# Mutations in a minibinder against the eIF4G MI domain

The target was the MI domain of eukaryotic translation initiation factor 4 gamma from Dictyostelium discoideum.

Target sequence: AVSTSITDSINEFLELKDEEEFMECVKSYVPSTDLYPHVISQLISTACSKQKDEPLIKKLIFASVFDKKLFTTAQFKSGYELFISSLPDLFEDRPSAFKSVASVFYSFVLNQEGLITITQFANA

Starting binder sequence: GVEVLEEEVVELERGVFRRVRYRLADGRVATKYSYEADNGFSLEPELPEDAEELEAYMEVLERIIRAAEKSERGKEQAEDARAFLEELRR

All structures and outcomes described here were predicted computationally, and none was tested by experiment.

## S71A and G74A

With S71A and G74A, the design ranked level with the starting binder, which remained the template (the best design so far). A71 gave up serine's hydrogen bonds to target E92 but still rested on F91 and E92, while A74 made fuller contact with target F91 and P95. The added packing may have offset the missing bonds.

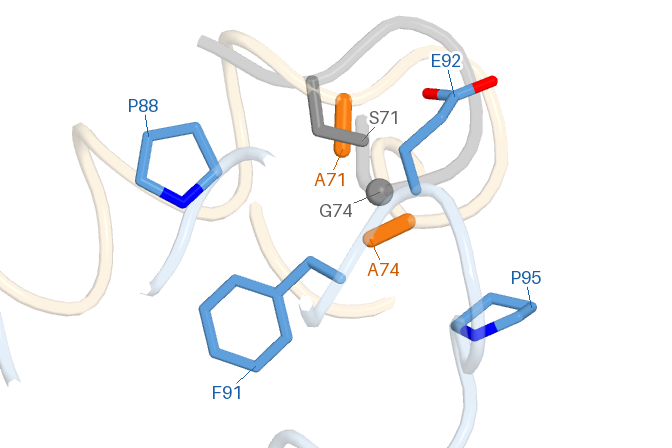
S71A and G74A with target P88, F91, E92 and P95; old side chains are gray, new ones orange and target residues blue. The close-ups each come from a single predicted structure, whose polar contacts are dashed; only those that persist from model to model count as bonds in the text.

## F17R, A67E and R73E

Combining F17R, A67E and R73E caused a large predicted loss. The binder could not be placed reliably. In the template, A67 lay against target L87 and P88, and R73 hydrogen-bonded to the backbone of target E92 and D93. Glutamate plausibly suited neither the nonpolar patch nor the acidic one. F17 had made no consistent contact.

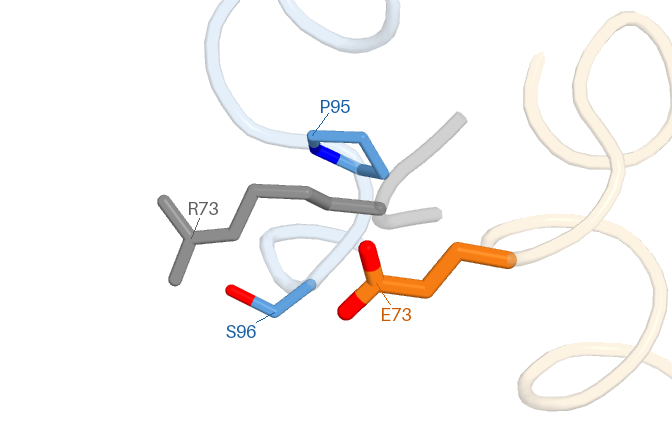
R73E with target P95 and S96, the old binder superimposed on the new pose.

## R73K and Q77W

The design carrying R73K and Q77W ranked far lower than the template. K73 kept its main-chain hydrogen bond to target E92 but lacked arginine's bonds to the E92 and D93 backbone. W77 leaned on target P95 and S96, losing glutamine's bond to the P95 backbone and its contact with F98. Both mutations thus removed links to the target's main chain, a likely cause of the drop.

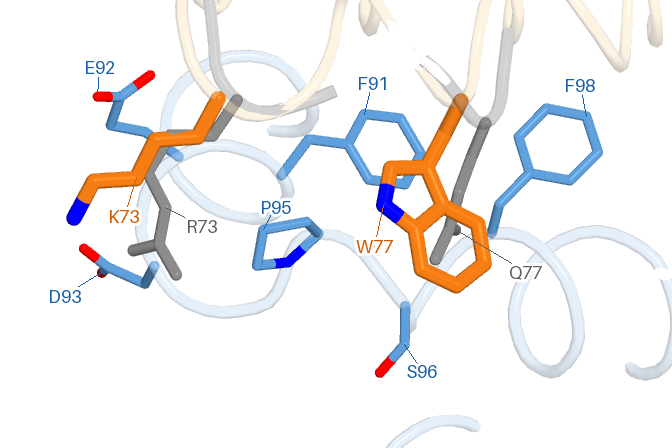
R73K and Q77W with target F91, E92, D93, P95, S96 and F98.

## Y57I, I64L and S71V

Y57I, I64L and S71V together came out far behind in the prediction. I64 had nestled among target F91, F98, V101 and F105, whereas leucine reached only F98 and V101, suggesting that shape mattered in this hydrophobic cluster. I57 traded target Y106 for F105 and I118, and V71 lost the hydrogen bonds to target E92, so the cost could not be assigned to one mutation.

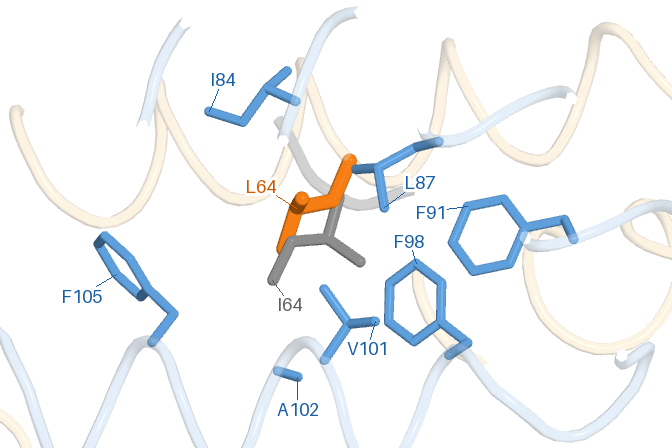
I64L among target I84, L87, F91, F98, V101, A102 and F105.

## L47R, R63F and S71H

A much weaker binder was predicted from L47R, R63F and S71H. Its placement was too uncertain to reveal new contacts. Phenylalanine could not preserve the salt bridge from R63 to target E81, and histidine may have been too bulky beside target F91 and E92. L47 had only grazed target Y106.

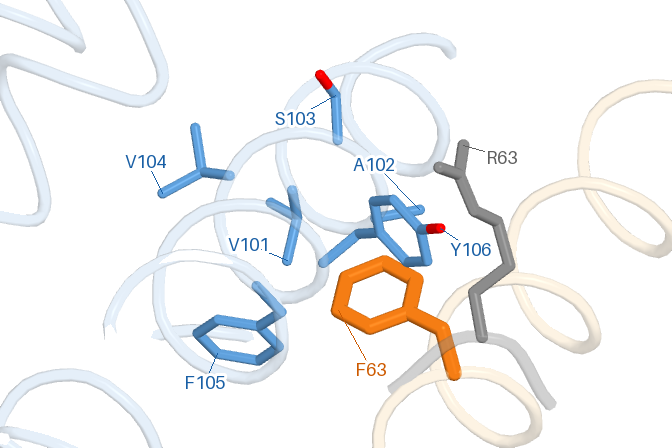
R63F with target V101 through Y106, the old binder overlaid on the new pose.

## Y57L and R73K

Pairing Y57L with R73K gave a probable loss in the prediction. The smaller L57 stayed on target Y106 but no longer reached L110. K73 again lacked the side-chain bonds to the backbone of target E92 and D93, perhaps because a single amine cannot span neighboring carbonyls as arginine's guanidinium group can.

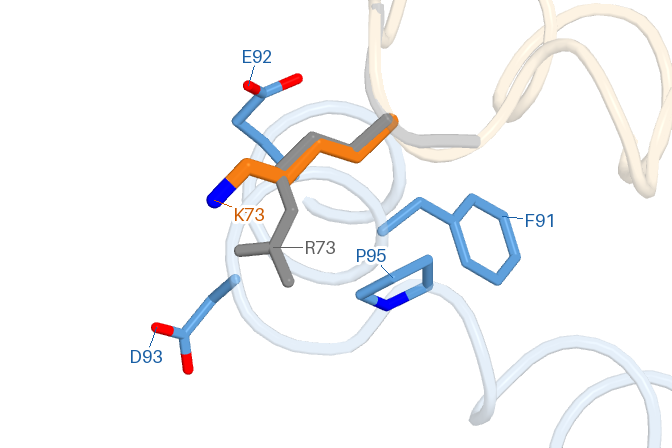
R73K beside target F91, E92, D93 and P95.

## R63M and A67I

R63M with A67I ranked far lower. The binder shifted, and its F41, S42 and L43 lost their contacts with target F98 and K99. M63 met target F121 and A122 in place of the E81 salt bridge, while I67 left target L87 and P88 and only brushed I84. A branched side chain may not have fitted where alanine had sat.

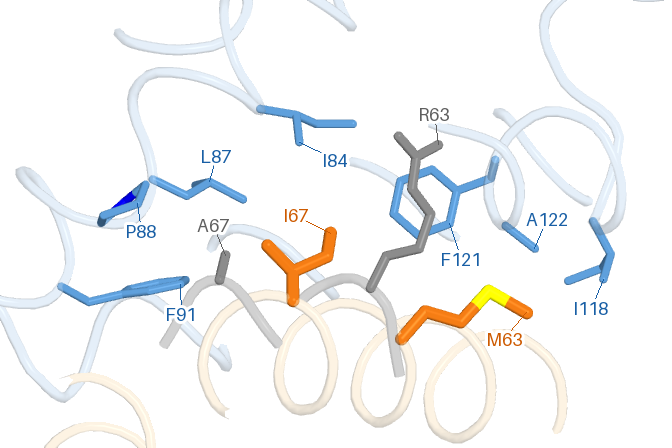
R63M and A67I with target I84, L87, P88, F91, I118, F121 and A122.

## A56F and Q77L

The predicted loss from A56F and Q77L was large. No dependable binding pose emerged. A56 had rested on target I118, where a phenyl ring might have been crowded, and leucine could not supply the side-chain hydrogen bond from Q77 to the backbone of target P95.

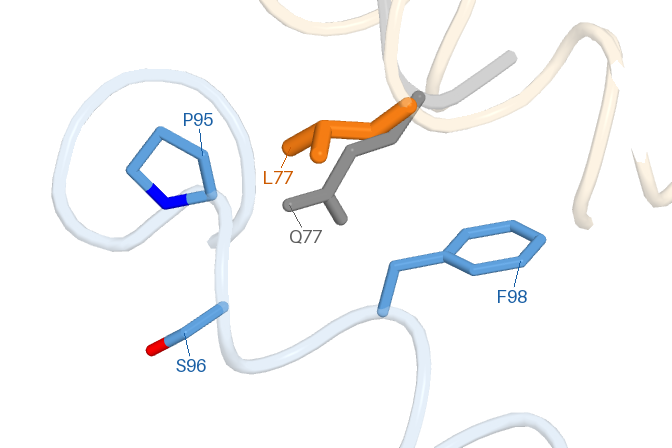
Q77L near target P95, S96 and F98.

## L47Y and R63Y

L47Y and R63Y left the ranking essentially unchanged and were not adopted. Y63 replaced the salt bridge to target E81 with packing against F121 and A122 and a hydrogen bond to the A122 backbone. The bridge therefore appeared dispensable when other contacts compensated. Y47, like leucine, only skimmed target Y106.

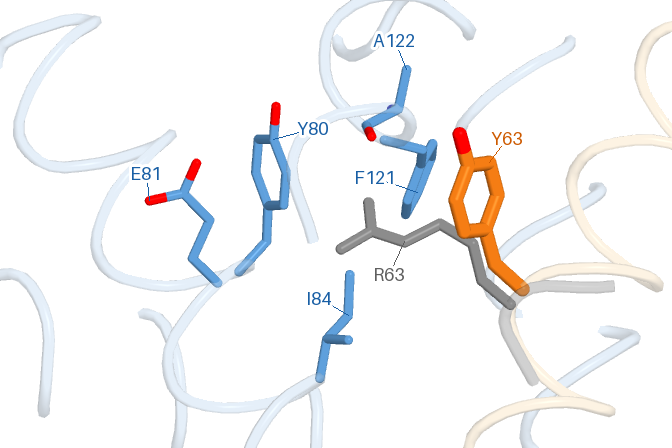
R63Y with target Y80, E81, I84, F121 and A122.

## L47V, Y57F and Q77K

The combination of L47V, Y57F and Q77K came out about even, and the template was kept. F57 held on to target Y106 and exchanged L110 for V109, while V47 stayed peripheral. K77 lost the hydrogen bond to target P95 but lay along P95 and F98. Neither that bond nor the tyrosine hydroxyl seemed essential in this setting.

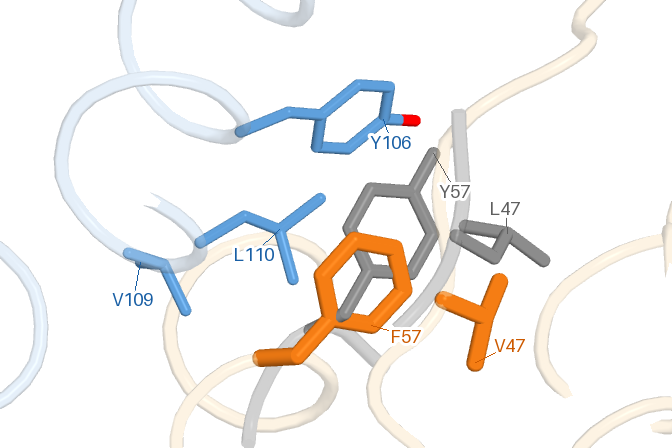
Y57F and L47V with target Y106, V109 and L110.

## E46F and S71R

With E46F and S71R, the design was expected to be a weaker binder. F46 packed against target Y106 and L110 but lost the main-chain bond to Y106. R71 formed a salt bridge with target D89 while giving up F91 and the hydrogen bonds to E92. Binder S42 also lost its bond to target K99, and the new contacts apparently did not compensate.

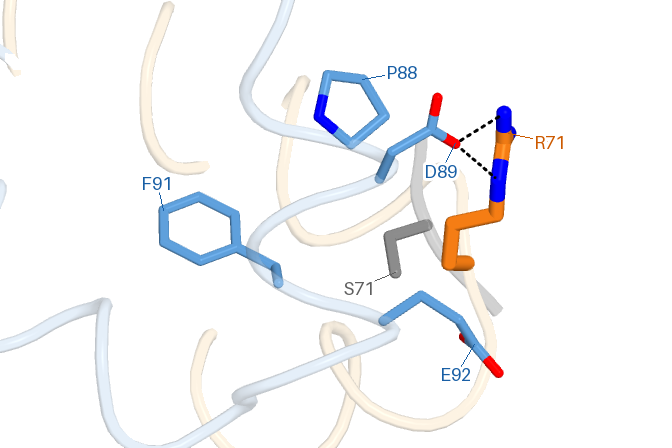
S71R beside target P88, D89, F91 and E92.

## L61I and R73N

L61I and R73N came out behind in the prediction. Residue 61 moved from target F98 to A102. N73 still hydrogen-bonded to target E92, but the shorter side chain no longer engaged the D93 backbone. Either that missing bond or the thinner coverage of F98, which binder A68 also left, could have contributed.

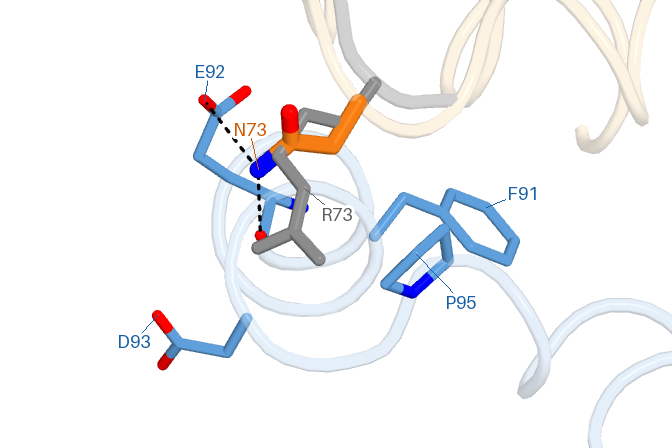
R73N with target F91, E92, D93 and P95.

## S71A and Q77Y

Neither a gain nor a loss was predicted for S71A with Q77Y, so the template stayed. A71 remained against target F91 and E92 without serine's hydrogen bonds. Y77 lost the bond to target P95 but covered P95, S96 and F98. Its contact with F98, shared by lysine but not tryptophan, may have helped make it tolerable.

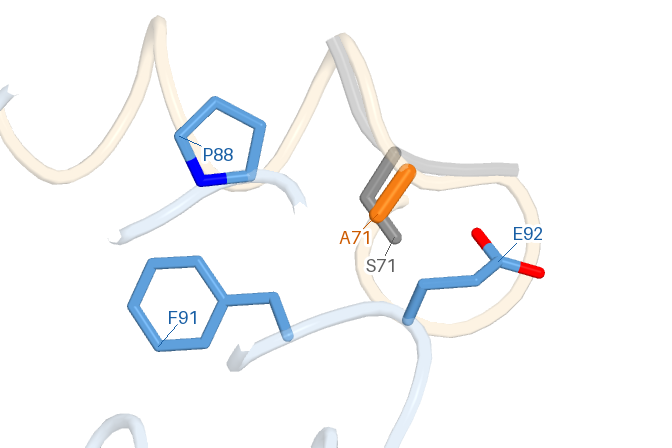
S71A with target P88, F91 and E92.

## S71A and D80N

S71A with D80N ranked higher and became the new template. A71 again sat against target F91 and E92, and binder A67 gained contact with F91. Residue 80 had no consistent target contact before or after. Since S71A had brought no gain with other partners, D80N or the pairing may have mattered, but the contacts did not explain how.

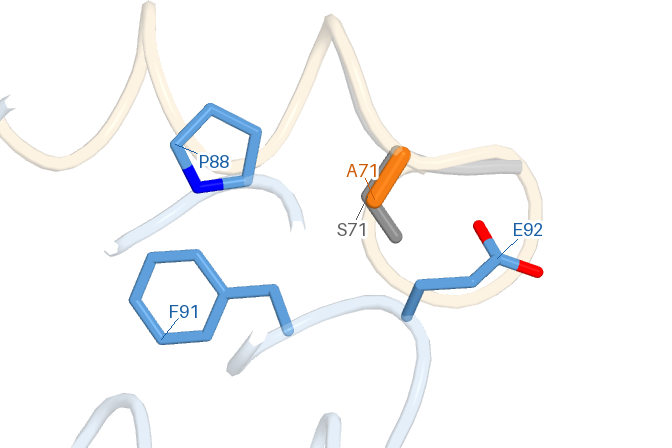
S71A beside target P88, F91 and E92.

## L24Y, P45A and V60I

Adding L24Y, P45A and V60I produced a predicted gain, and all were carried forward. A45 reached target Y106, which proline had not engaged. I60 kept valine's contacts with target F105 and V109, possibly filling that hydrophobic surface better with its extra carbon. Residue 24 stayed out of the interface. The individual contributions were not separated.

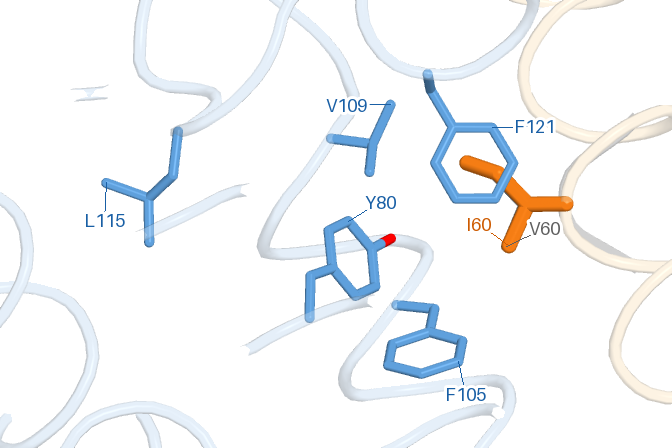
V60I among target Y80, F105, V109, L115 and F121.

## S42Q, I60L and I64M

The design with S42Q, I60L and I64M roughly matched the template and did not replace it. Q42 preserved the hydrogen bond to target K99, and L60 moved from target F105 and V109 to Y80 and L110. M64 lost target F91 but retained F98, V101, A102 and F105, so flexible methionine may have fitted this cluster better than leucine had.

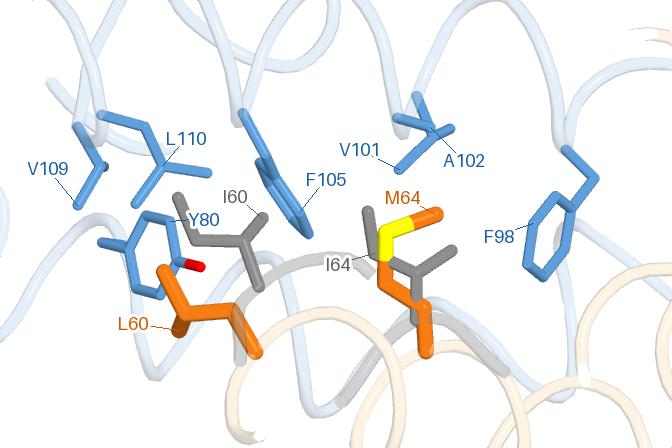
I64M and I60L with target Y80, F98, V101, A102, F105, V109 and L110.

## E46F, K70E and R73E

A weaker binder was expected from E46F, K70E and R73E. E73 lost the hydrogen bonds to target E92 and D93 and put a negative charge close to E92, making repulsion a plausible cause. The other sites changed less: E70 still touched target P88, and F46 packed against target Y106 while keeping its main-chain bond.

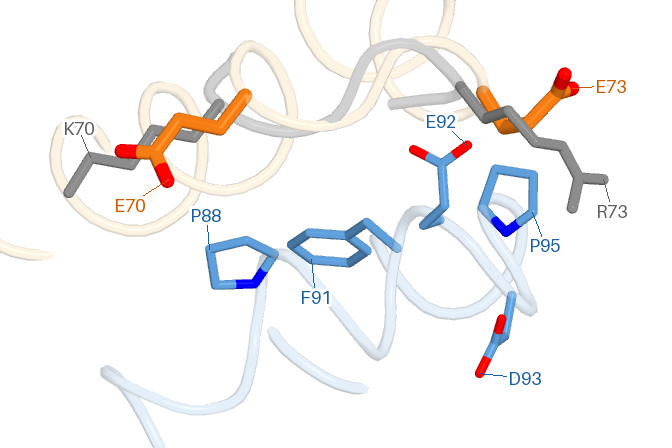
R73E and K70E with target P88, F91, E92, D93 and P95.

## E53L and R66E

E53L and R66E came out ahead in the prediction and were retained. E53 had only brushed target L110, N111 and Q112, and L53 made similarly light contact with V109. Residue 66 had no regular partner on the target in either form. Leucine may have suited the edge of the hydrophobic surface better, but the contacts offered no clear explanation.

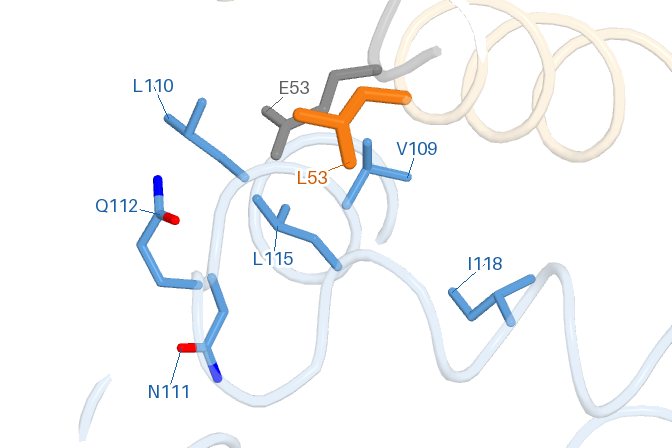
E53L near target V109, L110, N111, Q112, L115 and I118.

## The final design and the target's preferences

The best design combined L24Y, P45A, E53L, V60I, R66E, S71A and D80N. It ranked far higher than the starting binder, and its interface was predicted with confidence.

Final binder sequence: GVEVLEEEVVELERGVFRRVRYRYADGRVATKYSYEADNGFSLEAELPEDAELLEAYMEILERIIEAAEKAERGKEQAENARAFLEELRR

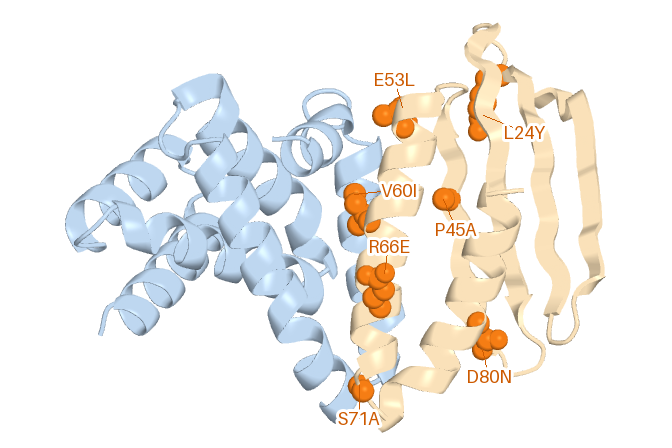
The final complex, with the target pale blue, the binder pale orange and side chains that differ from the start as orange spheres.

The predictions favored a hydrophobic binder helix laid across target F91, F98, V101 and F105. I64 sat at its center, supported by I60, L61, I65 and the small A67 and A68. Methionine was tolerated at 64, whereas the design with leucine there fell far behind. Alongside, binder residues 45 to 47 and Y57 gathered around target Y106. Phenylalanine was acceptable at 57, while designs with aliphatic residues there tended to rank lower.

At the acidic patch formed by target E92 and D93, the predictions favored arginine at binder position 73, bonded to the target backbone. Every design that replaced it ranked lower or probably lower, although each carried other mutations. Position 71 did best with alanine or serine, and position 77 accepted glutamine, lysine or tyrosine, all of which touched target F98. Position 63 accommodated arginine or tyrosine, each making a polar contact.

The results argued against bulk at binder positions 67 and 71, negative charge at 73, and purely nonpolar side chains at 63. These remained inferences from combined mutations. The predicted gains came from designs that kept I64 and R73 and made modest changes around them or outside the interface.